# Side-chain replacements in an antibody Fv against slr0729

The target was the thylakoid-associated protein slr0729 from Synechocystis sp.

Target sequence: MTSTTPEIEALAADIGEQIAIDVAKWNLFLAEAHLHIPLAERVYPLLEKDELGRAGVEAALKDLSVAIGGGKVNISLLDALSSTMVNRLLTLLEEYQSKNF

Starting Fv, numbered sequentially along each chain: VH: QVQLVQSGAEVKKPGSSVKVSCKASGYKFPFYRPSWVRQAPGQGLEYLGIIYAEDGSTNYNEKFKGRVTITADKSTSTAYMELSSLRSEDTAVYYCARARRIGSEYSINIDVWGQGTMVTVSS VL: DVVMTQSPLSLPVTLGQPASISCRSSQSLLDSAGDIVLYWFQQRPGQSPRRLIYEASVQASGVPDRFSGSGSGTDFTLKISRVEAEDVGVYYCMQSVQLPPTFGQGTKLEIK

A model of the two together, with the target as the first chain:
Amino acid sequence: MTSTTPEIEALAADIGEQIAIDVAKWNLFLAEAHLHIPLAERVYPLLEKDELGRAGVEAALKDLSVAIGGGKVNISLLDALSSTMVNRLLTLLEEYQSKNF
Amino acid sequence: QVQLVQSGAEVKKPGSSVKVSCKASGYKFPFYRPSWVRQAPGQGLEYLGIIYAEDGSTNYNEKFKGRVTITADKSTSTAYMELSSLRSEDTAVYYCARARRIGSEYSINIDVWGQGTMVTVSS
Amino acid sequence: DVVMTQSPLSLPVTLGQPASISCRSSQSLLDSAGDIVLYWFQQRPGQSPRRLIYEASVQASGVPDRFSGSGSGTDFTLKISRVEAEDVGVYYCMQSVQLPPTFGQGTKLEIK
């Protein structure tokens, strides 16, 4: 459950259904991984401040952990996403900013 | 949706000035960096300048030697570009454009363009 | 100023065929934050420019998937996988790693 606003929940829904982890044998949308809300919370300030860019988004992704190997190994969400998925995330975030800000 | 609507075409004499307006809608203006780019007939694109609406500071292309003034009115969400001492080579379409606010560098990410304003300077 | 050089300046293409446009900069377009500050714009005849690609490779919203950007350092490419009639126009690269932002000369894409 988000502790924040309808705006963050809306962004999280967009992220969760469009961005997928593709690591080894995993192919999982972020909503299914329960990472869409934490990611939305971290990137939303970038939109509010008009500071959206690759470096800031990658920093947010690096700040989140994905547990693999039955929970015994953690990698960053940045490492769990392909470059194509990071680019799609940037496009989606800019689109959200354009529509809502 | 995000829109930039510019004032209408102008015909000017050499030595005069022109002021083009650009009204923004569909986004929060204080986080808006109005920028201006022109295009002479059959030519490429040329940057004129930008205003950082949040503090009013400006950057101008040195080529224009202080002939360009860019201002913004937050209460009307309108930016203005004034070009003085007009010459025939200033005949061009003048575009306003939204640049995204970048907090760390001078990068200018132009994502939305106005419809353009034709300024004709007749000799 | 950073000089942006496009090639070719004129690009006749058969419908359905790929197109590739090169843009070279006089210096690296990597900024201090690690972003590649290179943009591609399309200007259809009689229209305002429209952004296609930012950060060298990120597709702007609403841009068809057939447009892609690549490159790093000083060499950049815009590709159109299958040219369509509505792709006619002039394509510009732009840097803004330094002020003033500067544009390439433009590449005019035409259908043969």

Every structure and binding effect described here was predicted by computation, not measured.

## 1. Light V37A/S57D

Under light V37A/S57D, predicted affinity hardly moved, and the starting design remained the running best. Light Asp57 formed a salt bridge with target Arg54 but kept only the backbone hydrogen bond to target Asn87, losing serine's side-chain bond, perhaps an even trade. Light position 37 made no lasting contact with either side chain.

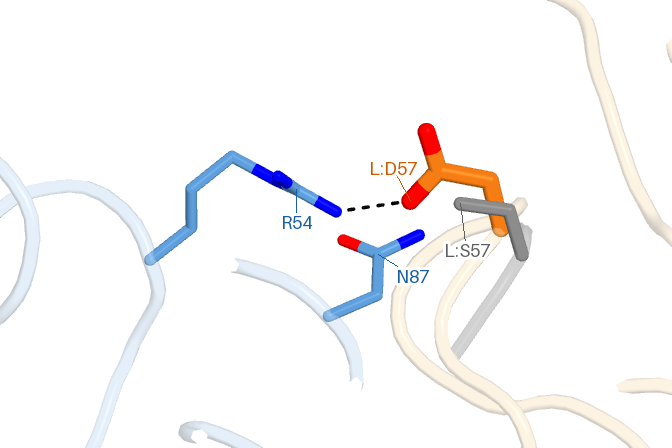
Light S57D beside target Arg54 and Asn87, with the old side chain gray, the new one orange and target residues blue. Here and below, any dashes link polar atoms that lie close in one sampled model; only those that persist from model to model count as bonds in the text.

## 2. Heavy I102R/D111K

The modelled interaction of the heavy I102R/D111K variant lost a great deal of strength against the running best. Heavy Ile102 had grazed target Asp50 and Leu52, and heavy Asp111 had sat near target Glu94. Although positive charges might seem suited to those acids, the variant could not be placed reliably, leaving the cause unresolved.

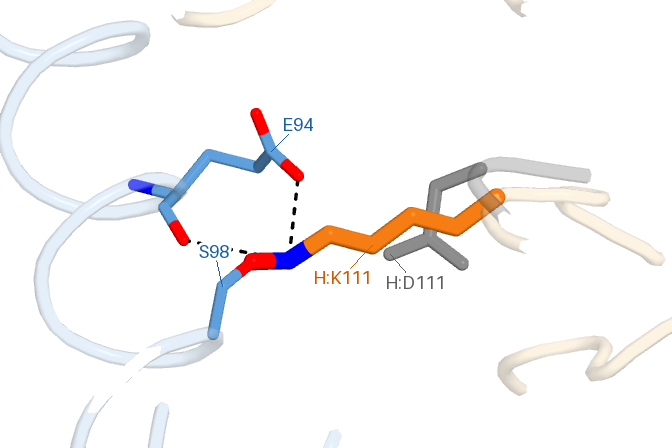
Heavy D111K with target Glu94 and Ser98.

## 3. Light Q59N

Computed against the running best, light Q59N was negative for binding. The shorter amide retained the backbone hydrogen bond to target Thr91, while bonds to target Asp50, Arg54 and Phe101 disappeared elsewhere. The local contact did not explain the decline.

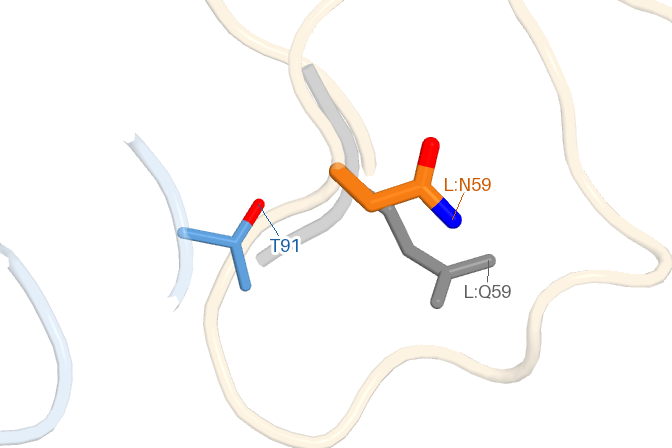
Light Q59N with target Thr91.

## 4. Heavy R101Q/D111N

Heavy R101Q/D111N was predicted to leave binding about as tight, and was not kept. Heavy Gln101 added a hydrogen bond to the backbone of target Asp50, and heavy Asn111 turned a like-charge pairing with target Glu94 into a hydrogen bond. Losses elsewhere, including heavy Arg100's salt bridge to that glutamate, may have offset these gains.

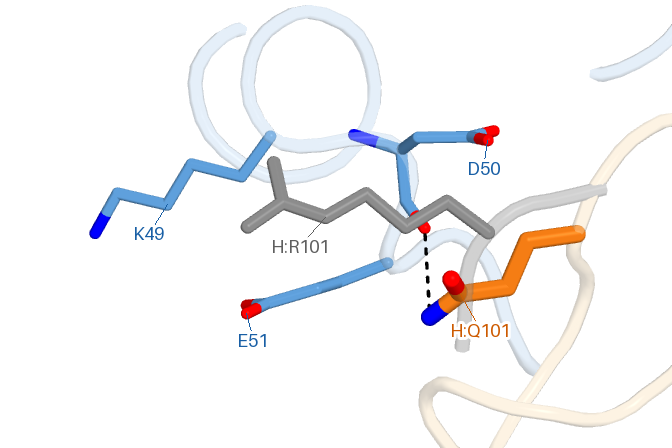
Heavy R101Q with target Lys49, Asp50 and Glu51.

## 5. Heavy R101Q with light S61W

Under heavy R101Q with light S61W, predicted affinity fell sharply, and no dependable complex emerged. Heavy Arg101 had contacted target Asp50, and light Ser61 had rested against target Glu95. Since step 4 tolerated the glutamine, the bulky tryptophan was the likelier cause, though it was not tested alone.

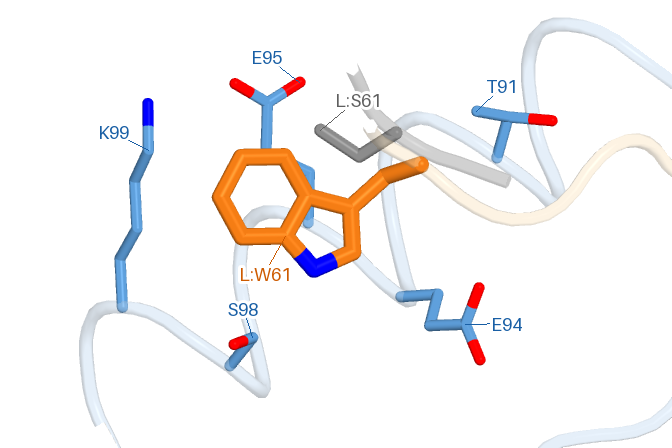
Light S61W with target Thr91, Glu94, Glu95, Ser98 and Lys99.

## 6. Heavy F31V

The heavy F31V variant roughly matched the computed strength of the running best, which stayed in place. Where phenylalanine had only brushed target Glu48 and Asp50, the smaller valine settled against the aspartate. Heavy Arg101, however, lost its backbone hydrogen bond to that same residue.

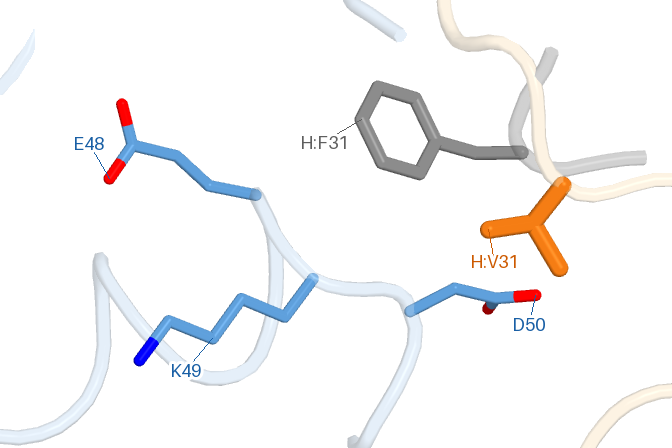
Heavy F31V with target Glu48, Lys49 and Asp50.

## 7. Heavy Y27M/F31H

For heavy Y27M/F31H, the computed outcome was strongly positive for binding, and this variant became the running best. Heavy His31 lay against target Asp50, heavy Met27 gave up tyrosine's faint contact with target Phe101, and light Val58 reached target Asn87. A polar ring may suit this acidic loop better than phenylalanine or valine. Still, the replacements came together and several polar contacts were lost, so the size of the gain went unexplained.

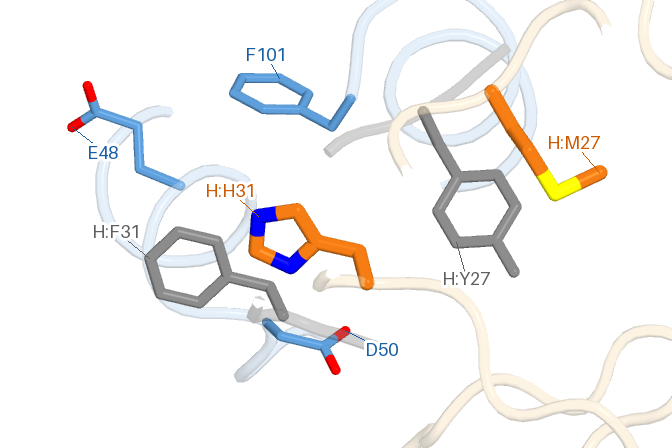
Heavy Y27M/F31H with target Glu48, Asp50 and Phe101.

## 8. Heavy I102V with light S57D

Heavy I102V with light S57D was predicted to bind less tightly, and was dropped. Light Asp57 bridged to target Arg54 and kept both hydrogen bonds to target Asn87. However, neighbouring light Val58 came away from target Asn87 and Thr91, and heavy Val102 lost a marginal contact with target Gly53. Looser packing may have outweighed the new charge pair.

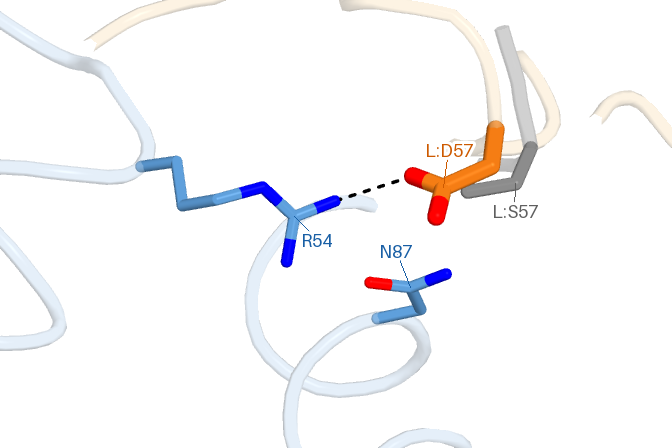
Light S57D with target Arg54 and Asn87.

## 9. Heavy D111N with light S57D

Under heavy D111N with light S57D, predicted affinity moved upward, and both replacements entered the running best. Neutral heavy Asn111 hydrogen-bonded to target Glu94, where two acids had faced each other. Light Asp57 paired with target Arg54 while holding target Asn87, and heavy Arg100 gained a salt bridge to target Asp50. Better charge matching was a plausible reason, although neither replacement had brought a gain with its earlier partners.

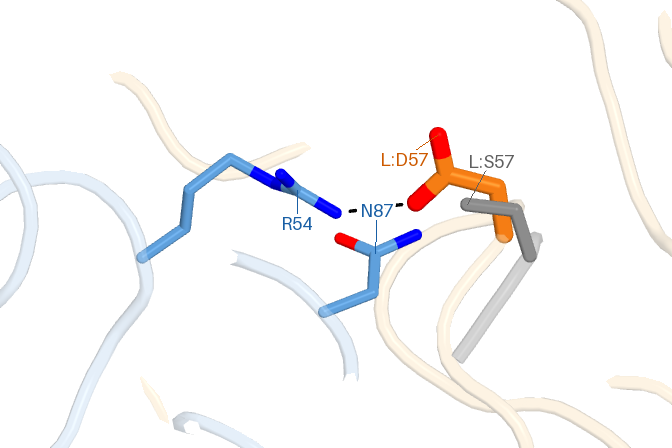
Light S57D beside target Arg54 and Asn87.

## 10. Heavy M27Y

The modelled interaction of the heavy M27Y variant gained slightly in strength, making it the running best. Neither methionine nor the restored tyrosine held a stable target contact, so the effect was presumably indirect. Heavy His31 shifted from target Asp50 to Phe101, while heavy Asn109 and light Tyr54 gained hydrogen bonds to target Glu94. This reversion pointed to histidine as the useful replacement in step 7.

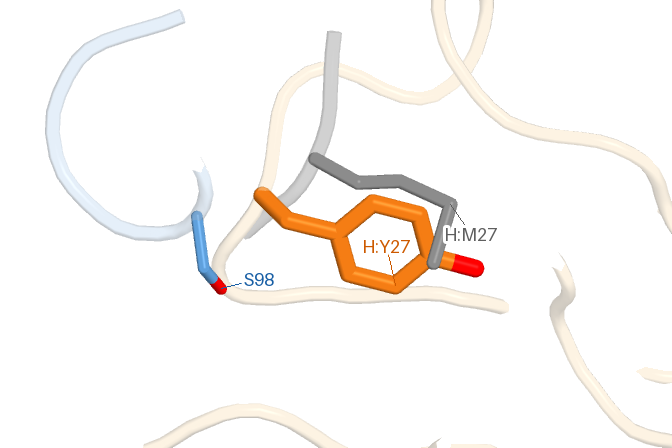
Heavy M27Y with target Ser98.

## 11. Heavy Y32F/S104P

Computed against the running best, heavy Y32F/S104P was flat for binding and was not adopted. Heavy Pro104 met target Glu51, which serine had not engaged, while heavy Phe32 lost tyrosine's glancing contacts near the target's C-terminus. Heavy Phe29 took over from heavy Lys28 and His31 at target Phe101, suggesting an exchange of comparable contacts.

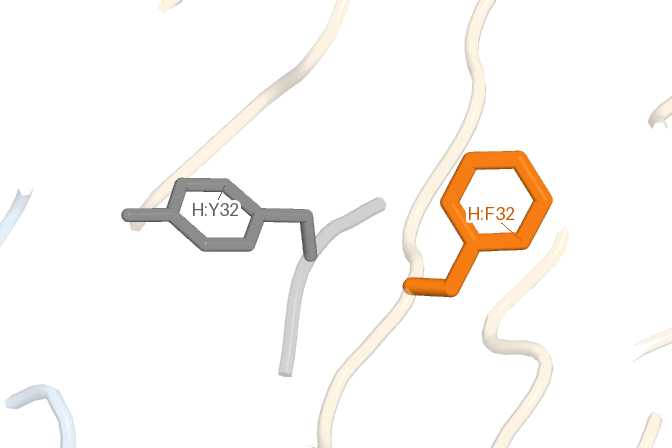
Heavy Y32F, with the old binder overlaid on the new pose and no target residue near enough to draw.

## 12. Heavy H31F/S104P

Heavy H31F/S104P was predicted to bind slightly less tightly, and was set aside. Heavy Pro104 again met target Glu51, but heavy Phe31 leaned on target Asp50, whereas histidine had contacted target Phe101. A nonpolar ring beside a carboxylate may have been the poorer match.

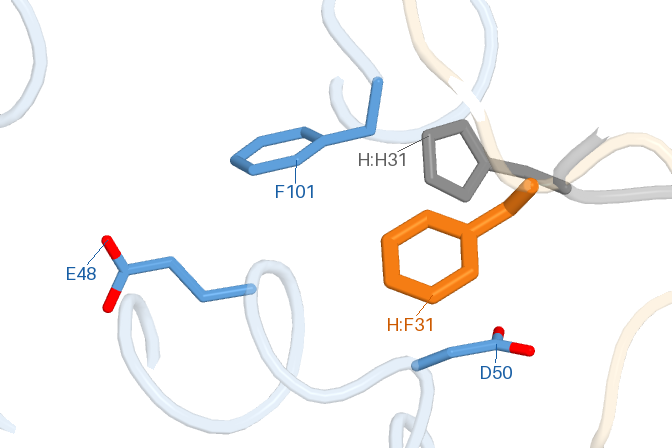
Heavy H31F with target Glu48, Asp50 and Phe101.

## 13. Heavy H31F/I102V

Under heavy H31F/I102V, computed affinity edged downward, and the running best stood. Heavy Val102 made closer hydrophobic contact with target Leu52 than isoleucine had, while heavy position 31 again traded target Phe101 for Asp50. The resemblance to step 12 suggested that losing histidine carried the cost.

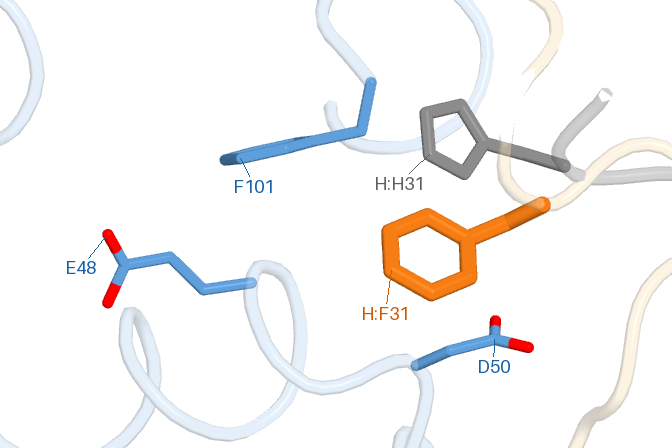
Heavy H31F beside target Glu48, Asp50 and Phe101.

## 14. Heavy K28W/Y32S

The predicted interaction of the heavy K28W/Y32S variant was far weaker than that of the running best. Heavy Lys28 had hydrogen-bonded to the backbone of target Asn100 and lain against target Phe101, which heavy Tyr32 also skimmed. Without a trustworthy bound structure, the effects of adding bulk at one site and removing a ring at the other could not be traced.

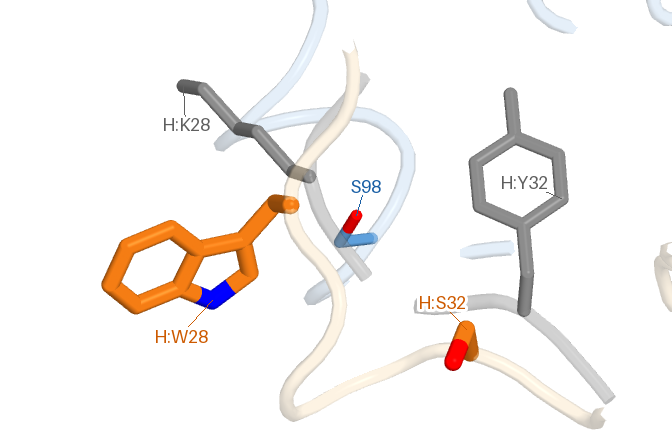
Heavy K28W/Y32S with target Ser98, the old binder overlaid on the new pose.

## 15. Heavy H31F with light A60S

For heavy H31F with light A60S, the computed outcome was negative for binding, and neither was kept. Light Ser60, like alanine, scarcely reached target Thr91. Heavy Phe31 only grazed target Asp50 and Phe101, and heavy Lys28 and Arg100 lost their hydrogen bonds to the target's C-terminal backbone. A looser hold on that tail may explain the decline.

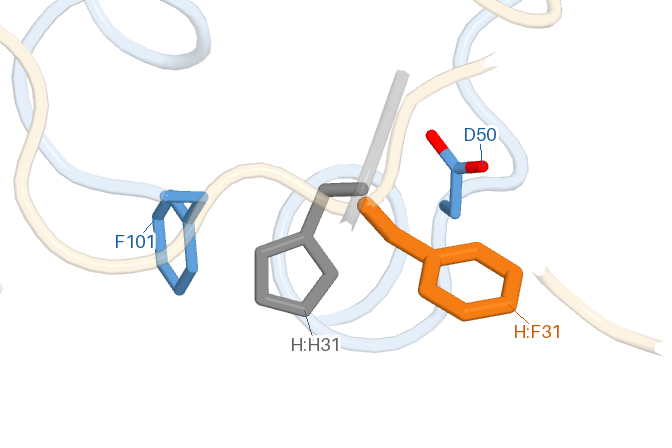
Heavy H31F with target Asp50 and Phe101.

## 16. Heavy R98Y with light S61R

Heavy R98Y with light S61R was predicted to leave the Fv binding less tightly than the running best. Light Arg61 made fuller contact with target Glu95 than serine had, but formed no salt bridge. Heavy Tyr98 lost arginine's hydrogen bond to target Ser98, and heavy His31 left target Phe101. Either replacement could have been responsible.

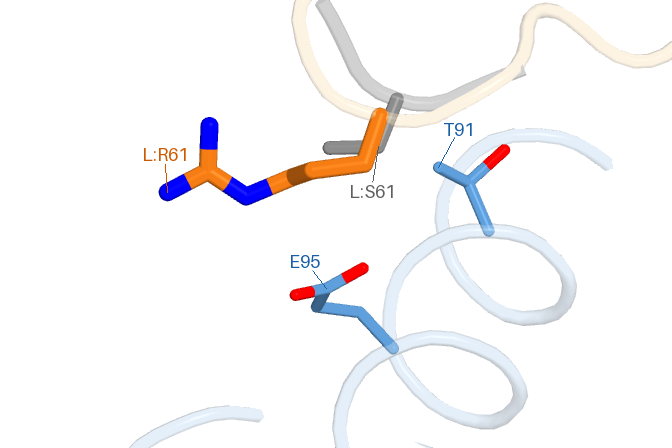
Light S61R with target Thr91 and Glu95.

## 17. Heavy Y32F

Under heavy Y32F alone, predicted affinity moved downward, so tyrosine stayed. Removing the hydroxyl ended faint contacts with target Gln97, Ser98 and Phe101, and heavy Lys28, His31 and Arg100 also lost contacts with the tail. The hydroxyl may help position these loops, and heavy Pro104 may have compensated for its absence in step 11.

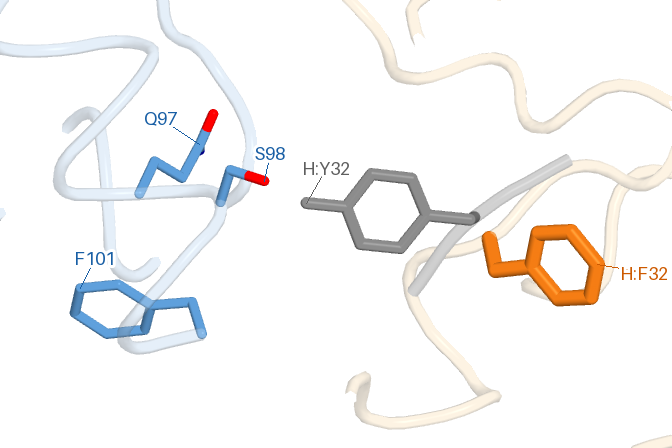
Heavy Y32F with target Gln97, Ser98 and Phe101.

## The resulting design

The best design overall came from step 10. It carried heavy F31H/D111N and light S57D, and was predicted to bind far better than the start, with a confidently modelled interface.

Final sequence: VH: QVQLVQSGAEVKKPGSSVKVSCKASGYKFPHYRPSWVRQAPGQGLEYLGIIYAEDGSTNYNEKFKGRVTITADKSTSTAYMELSSLRSEDTAVYYCARARRIGSEYSININVWGQGTMVTVSS VL: DVVMTQSPLSLPVTLGQPASISCRSSQSLLDSAGDIVLYWFQQRPGQSPRRLIYEADVQASGVPDRFSGSGSGTDFTLKISRVEAEDVGVYYCMQSVQLPPTFGQGTKLEIK

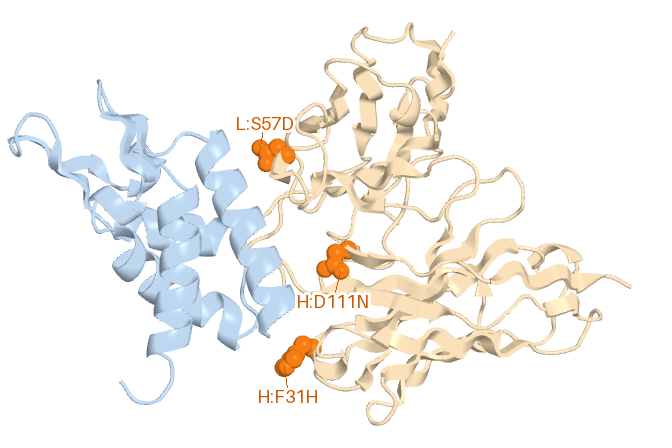
The final complex, with the target pale blue, the binder pale orange and side chains that differ from the start as orange spheres.

Along the target's helices, the predictions favored matched charges. Acidic light Glu55 and Asp57 paired with target Arg54. Target Glu94 took a salt bridge from light Arg51 and hydrogen bonds from light Tyr54 and heavy Asn109. A neutral amide at nearby heavy position 111 was favored in combination with light Asp57. Light Val58 supplied hydrophobic contact with target Leu90, and light Gln59 was preferred to asparagine beside target Thr91.

At the target's acidic loop and tail, the favored design used basic and polar heavy-chain residues: Arg100 and Arg101 at target Asp50, Arg98 at target Ser98, and Lys28 and His31 at target Phe101, with heavy Tyr32 keeping its hydroxyl. The predictions most disfavored the pairs that put tryptophan at heavy position 28 or light position 61, or positive charges at heavy positions 102 and 111. Added contacts often brought no predicted benefit when others were lost elsewhere.